Designing a minibinder against a DUF3168 domain-containing protein from Rhizobiaceae

Target sequence: MASAELELQGAMVARLKADAPLTSLISGRVYDQPPADLNGVVPAATYPYVTLGEAQTIRDDATCVRGGEIYLTLHAWSRAVGFPEVKRIADAVADSLHDAPLALATNRLNSIEYRQTRVFRDPDGITSHAVIEFVAFTEKP

Starting binder: SPEAEKYYEQFKNAKTLKEMEDAGKKFIKLLEEAQADPKLKELLKELLEMNEEMDALVDEKYEKFEQ

Predicted structure:
Amino acid sequence: MASAELELQGAMVARLKADAPLTSLISGRVYDQPPADLNGVVPAATYPYVTLGEAQTIRDDATCVRGGEIYLTLHAWSRAVGFPEVKRIADAVADSLHDAPLALATNRLNSIEYRQTRVFRDPDGITSHAVIEFVAFTEKP
Amino acid sequence: SPEAEKYYEQFKNAKTLKEMEDAGKKFIKLLEEAQADPKLKELLKELLEMNEEMDALVDEKYEKFEQ
């Protein structure tokens, strides 16, 4: 039995890499772990990009359906001046994934819903960071 | 820094979105270079202050260009 979280994250990455509004902003730069040098520093040429964030699966015990709720985040990173670029990226990610009919290999996606975006200036004073939150409802075959 | 002031003025006086973004990109490159070199701590401080000024202007300029 394949993990719904794993299948969902894979489908999300594939959809984002194929999304024209998003790829116009970041090309195919959607990562689990972004490129980094020996010191863990992400090269300047990598920005802007999107990474997978944390995911949390909660079993739905209230139904006869074998399924669950998956809370997950994606992160956008930008070094353009101000927040507009990272906000545009986050909007494109949200638009791509909200109510998206993602095909999972074995599990069924009932729905994926955008929740919110929070935007921050990183401690380096240069990098803009968006946290983009979703909830997905899945069902085992 | 004369180079930083040049890009700041190009950003501030930009007449198109592309001009503004290009100037901002050049300014950010200087900031990244200063961040990477410990000898440039005073320059980095100056550039971060200028970047905050650019941050304060950016929303207003985007609204103008997208009309």

All structures and outcomes here are model predictions, not experimental results.

The first round makes p.Asp55Glu in the binder's third helix. In this variant, the predicted interaction with the target is strengthened. Asp55 forms a salt bridge with target Arg121 and a hydrogen bond to the backbone of target Gly82. Glutamate keeps the bridge and rests against Gly82 instead. Its extra methylene may let the charge reach Arg121 more comfortably. This variant becomes the baseline.

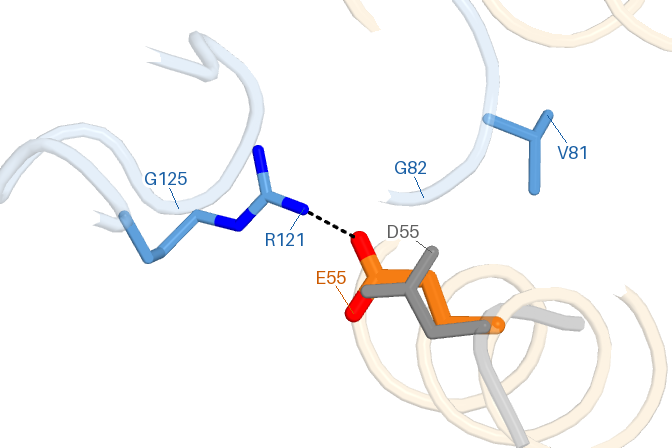
Binder p.Asp55Glu near target Gly82 and Arg121, with the old side chain gray, the new one orange and target residues blue. Each close-up shows one of several predicted models, with close polar atoms joined by dashes; the text counts only contacts that most of the models share.

Round two combines p.Lys29Glu and p.Gln35Met in the second helix. The predicted effect on binding: a probable improvement. Position 29 makes no lasting contact either way. Gln35 hydrogen-bonds to the backbone of target Asp124 and touches Ile126, while methionine lies against both of these loop residues. A greasier side chain plausibly suits Ile126, but neither substitution is tested alone. Both carry forward.

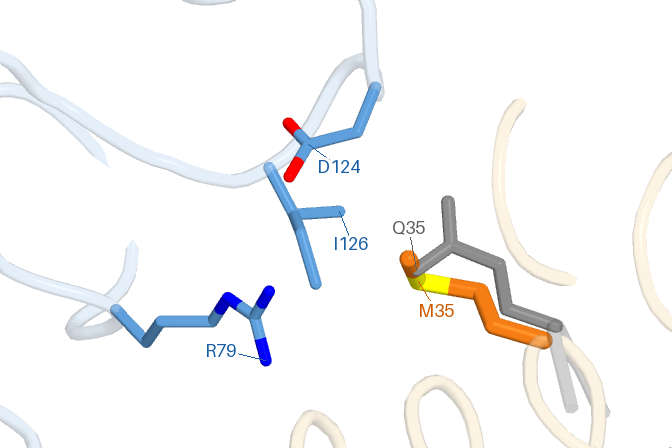
Binder p.Gln35Met beside target Asp124 and Ile126.

With p.Met35Arg and p.Glu55Asp installed in round three, the binder is expected to prove far inferior. The model cannot place it reliably on the target. Arginine puts a charge where methionine met Ile126, and aspartate shortens the reach toward target Arg121. Either could contribute, and the baseline stays.

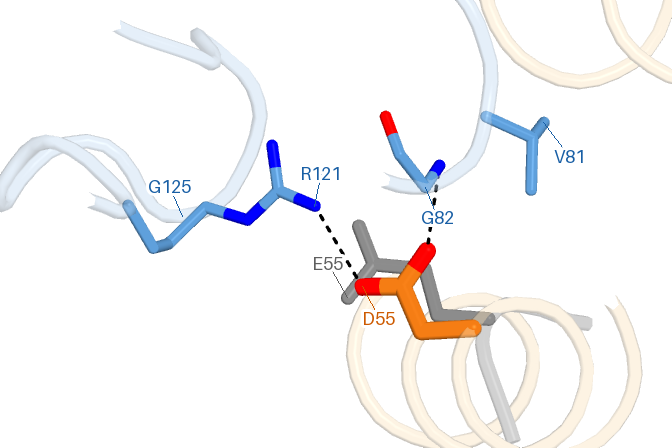
Binder p.Glu55Asp near target Gly82 and Arg121.

Round four tries p.Ile28Tyr in the second helix. The modelled interaction is greatly weakened. Ile28 makes a hydrophobic contact with target Val81, and with tyrosine no dependable binding arrangement emerges. The large ring may not fit a space that suits a compact aliphatic side chain.

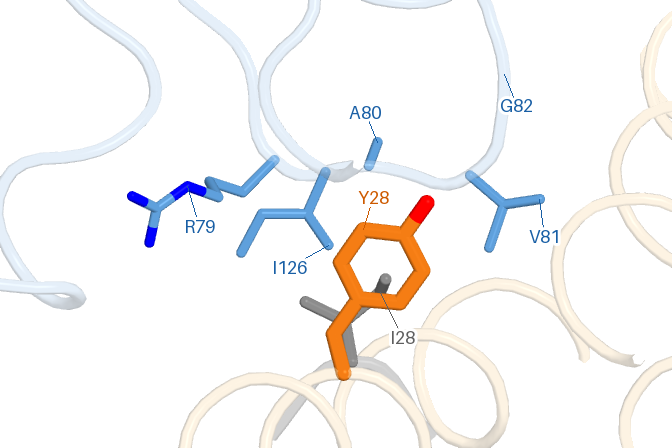
Binder p.Ile28Tyr beside target Arg79, Val81 and Ile126.

Round five pairs p.Glu55Asp with p.Val58Thr, and the prediction is a probable major impairment. The binder's placement becomes uncertain. Besides shortening the acid, the pair swaps a methyl for a hydroxyl where Val58 leans on target Pro84, whose ring offers no hydrogen-bonding partner. Their separate effects cannot be read here.

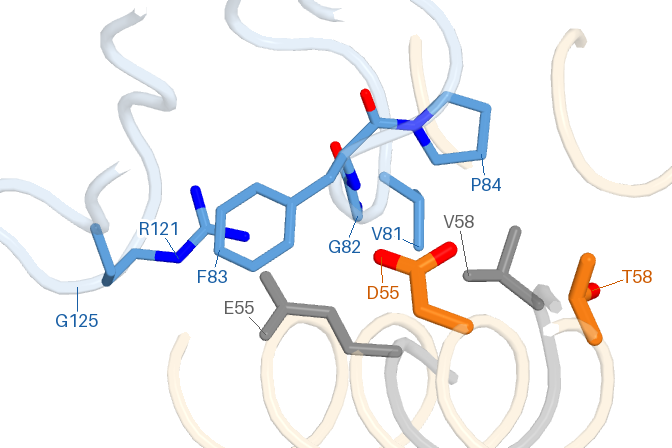
Binder p.Glu55Asp and p.Val58Thr, overlaid on the earlier pose, near target Pro84 and Arg121.

With p.Phe11Arg and p.Glu32Lys, round six is predicted to give a much poorer binder. No convincing complex appears. Phe11, from the first helix, had covered target Val81, and Glu32 had formed a salt bridge with target Arg79. The pair puts one positive charge against a hydrophobic residue and another beside arginine, so both are suspects.

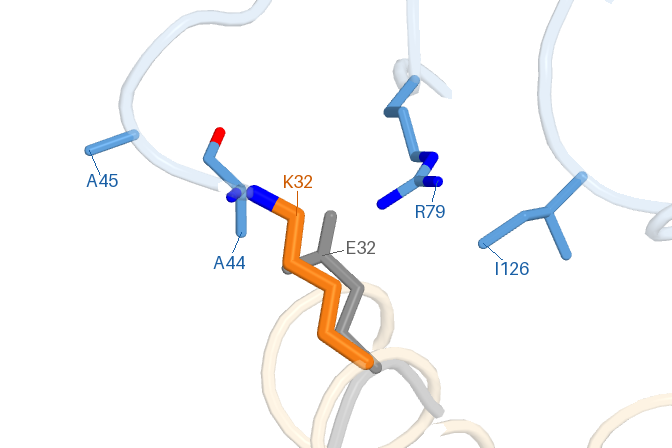
Binder p.Glu32Lys, overlaid on the earlier pose, near target Arg79 and Ile126.

Round seven makes p.Glu55Asp alone. The computed interaction is sharply weakened. Aspartate still bridges to target Arg121 and regains its hydrogen bond to the Gly82 backbone, so the contacts do not explain the size of the drop. The preference for glutamate agrees with round one, however, and this substitution could account for the losses in rounds three and five without help from its partners.

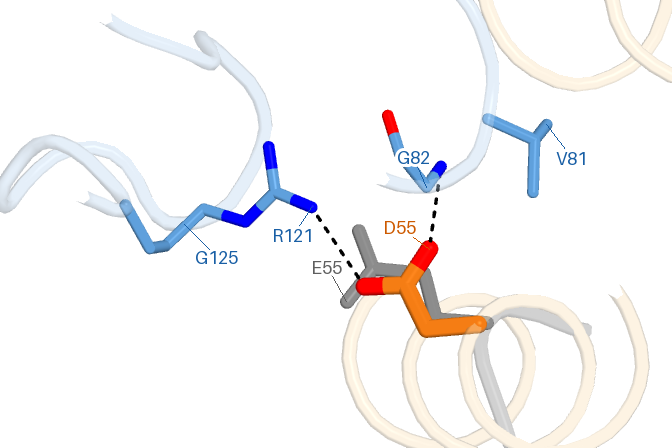
Binder p.Glu55Asp among target Val81, Gly82, Arg121 and Gly125.

Round eight brings p.Glu32Met, a probable improvement according to the model. The salt bridge with target Arg79 gives way to packing against Arg79 and Ile126. Arginine's hydrocarbon stem can serve as a nonpolar surface, which may be why methionine suits this spot.

Other contacts shift too. Binder Met35 leaves Ile126, while binder Lys25 settles against target Ala80 and forms a salt bridge with Glu85. Binder Glu21 also comes close to the like charge of Glu85. The gain may reflect this whole rearrangement, and the variant becomes the baseline.

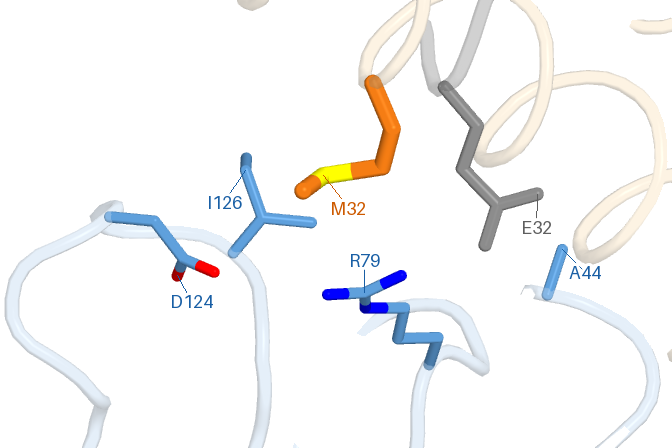
Binder p.Glu32Met beside target Arg79 and Ile126.

With p.Met32Glu and p.Glu53Lys in round nine, the binder is expected to be inferior. The Arg79 salt bridge returns and binder Met35 touches Ile126 again, but Lys25 loses its hold on target Ala80 and Glu85. Position 53, in the third helix, has no persistent target contact with either residue. Undoing round eight is the likelier cause.

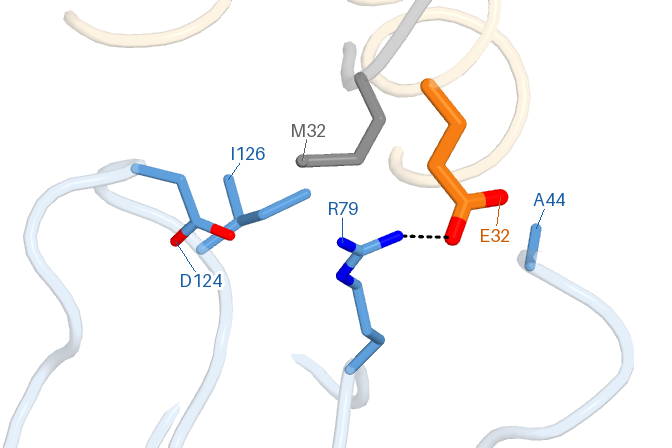
Binder p.Met32Glu near target Arg79 and Ile126.

Round ten joins p.Met32Glu to p.Leu57Ile. The predicted interaction is weakened. Neither residue at 57 steadily engages the target, and the contacts shift just as in round nine. Seeing the same loss with different companions supports methionine at 32 over the acid, even though the acid makes a salt bridge.

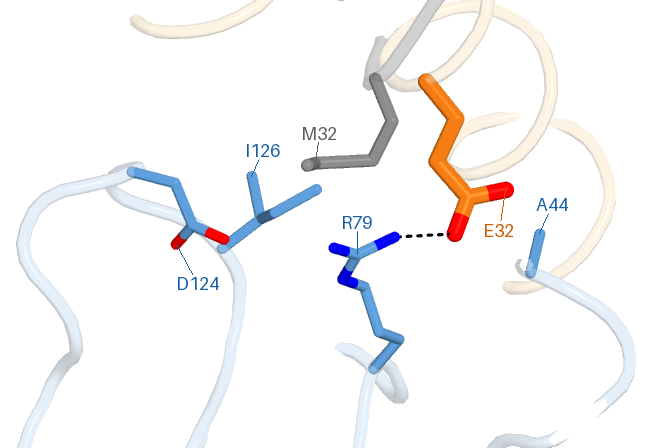
Binder p.Met32Glu with target Ala44, Arg79, Asp124 and Ile126.

Round eleven tests p.Glu21Ala in the second helix. The forecast: a probable severe impairment. Glu21 sits near the negative charge of target Glu85 but also forms a salt bridge with Arg88. Alanine removes both interactions, and the model no longer settles on a binding mode. The bridge seems to be worth more than the repulsion costs.

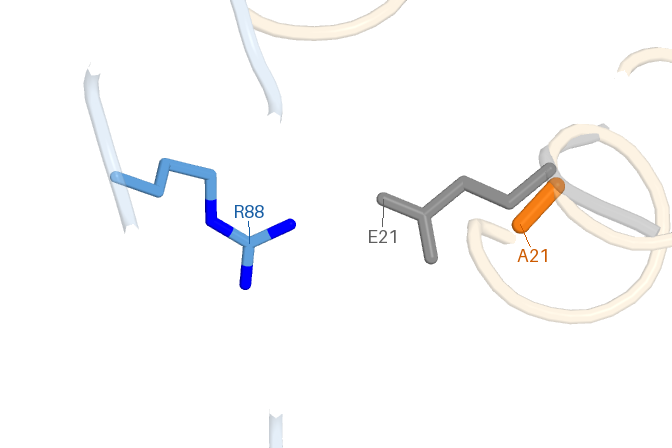
Binder p.Glu21Ala, overlaid on the earlier pose, near target Arg88.

With p.Ile28Arg installed in round twelve, the binder is predicted to be far inferior. In this baseline, Ile28 nestles among target Arg79, Val81 and Ile126. Arginine still touches Val81 and Ile126 and adds hydrogen bonds to the backbones of Arg79 and Ile126, but it brings its charge close to target Arg121. Binder Met35 also moves from Asp124 to Ile126, and Glu55 slips off Gly82. Together with the tyrosine result, this suggests that the site prefers a compact nonpolar residue, even over one offering new hydrogen bonds.

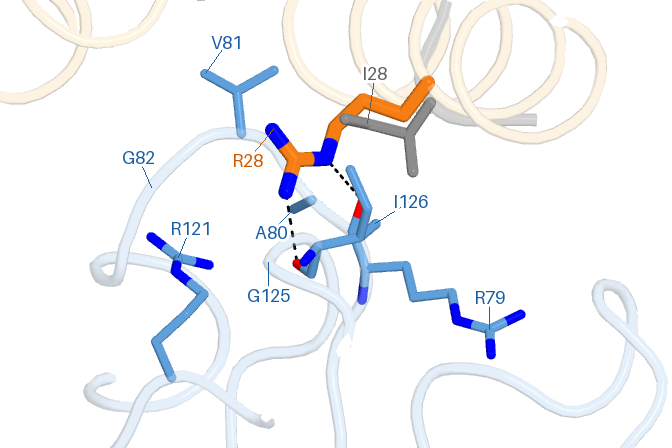
Binder p.Ile28Arg among target Arg79, Val81, Arg121 and Ile126.

Round thirteen combines p.Glu55Tyr and p.Val58His. The modelled interaction is greatly weakened, with no trustworthy docked position. Tyrosine cannot supply the charge that paired with target Arg121, and histidine is bulkier and more polar than the valine against Pro84. Either change, or both, may be responsible.

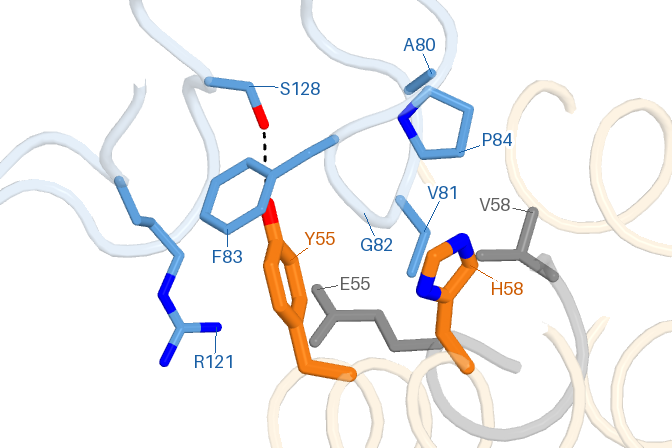
Binder p.Glu55Tyr and p.Val58His near target Gly82, Pro84 and Arg121.

Round fourteen makes p.Glu52Lys in the third helix, and the prediction is a probable wash. Neither side chain holds a contact with the target, which likely explains why reversing the charge is tolerated. Binder Glu55 loses its touch on target Gly82 at no evident cost. The baseline is kept.

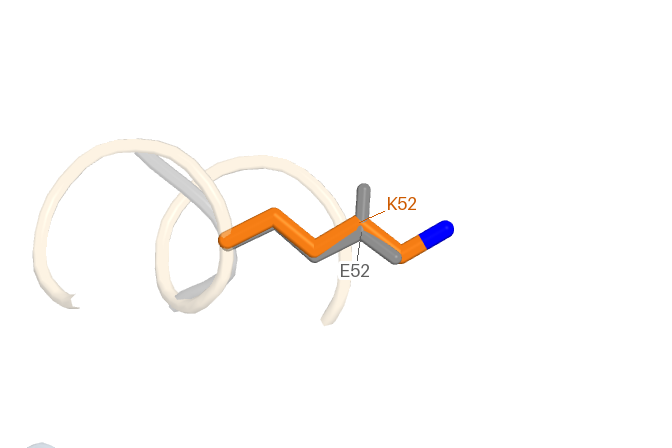
Binder p.Glu52Lys, with no target residue close enough to show.

With p.Pro2Glu in round fifteen, the binder is expected to be about equivalent. The position lies at the start of the first helix, where neither proline nor glutamate engages the target. The substitution is not carried forward.

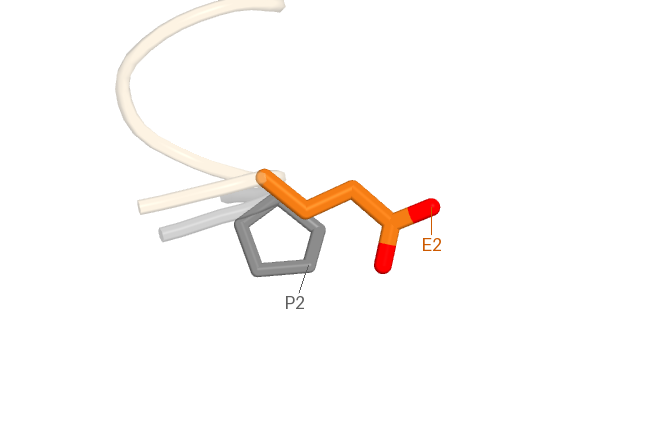
Binder p.Pro2Glu, with no target residue nearby.

Round sixteen pairs p.Leu17Lys with p.Met32Asn, both in the second helix. The computed interaction is much weaker, and the binder's position is unresolved. Leu17 only grazes target Arg88, but lysine could bring a like charge near it. Asparagine is short and polar, probably a poor stand-in for methionine against Arg79 and Ile126. The two effects cannot be separated.

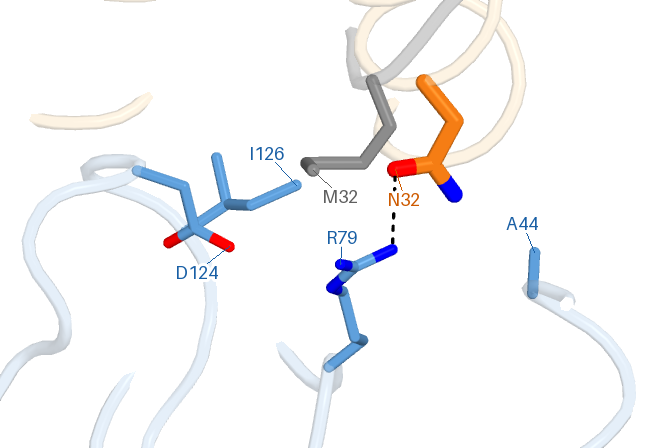
Binder p.Met32Asn near target Arg79 and Ile126.

The best design overall comes from round eight and carries p.Lys29Glu, p.Glu32Met, p.Gln35Met and p.Asp55Glu. It is predicted to bind far better than the starting design, with a confidently modelled interface.

Final binder: SPEAEKYYEQFKNAKTLKEMEDAGKKFIELLMEAMADPKLKELLKELLEMNEEMEALVDEKYEKFEQ

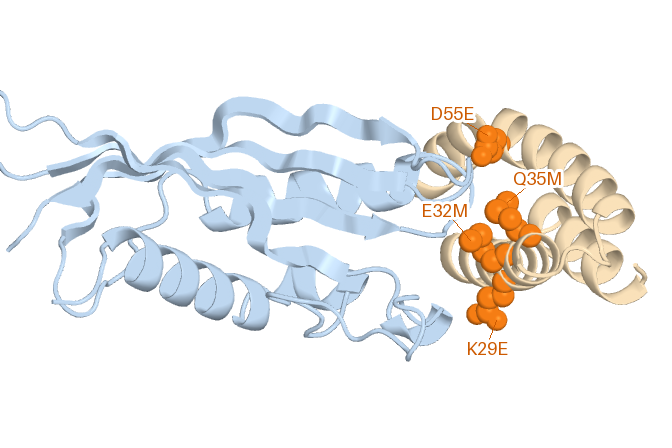
The final complex, with the target pale blue, the binder pale orange and the changed side chains as orange spheres.

For this target, the predictions favor a nonpolar center laid over the loops bearing Val81 and Ile126. Binder Phe11, Ile28 and Met54 meet Val81, while Ile28, Leu31 and Met32 meet Ile126. The clearest preferences are compact isoleucine at 28 and methionine at 32. Met35 against target Asp124, and Val58 and Tyr62 against Pro84, extend the packing, though their individual worth is untested.

Around that center, the predictions favor acids facing the target's arginines: glutamate at 55 for Arg121 and at 21 for Arg88. Binder Glu66 also pairs with Arg88, and Lys25 with Glu85. Arg79 is the exception, apparently better served by packing than by a salt bridge. The changes to avoid are a bulky or positive residue at 28, a shorter acid at 55, loss of the acid at 21 and probably polar residues at 32. Positions 2 and 52 appear to have room to vary.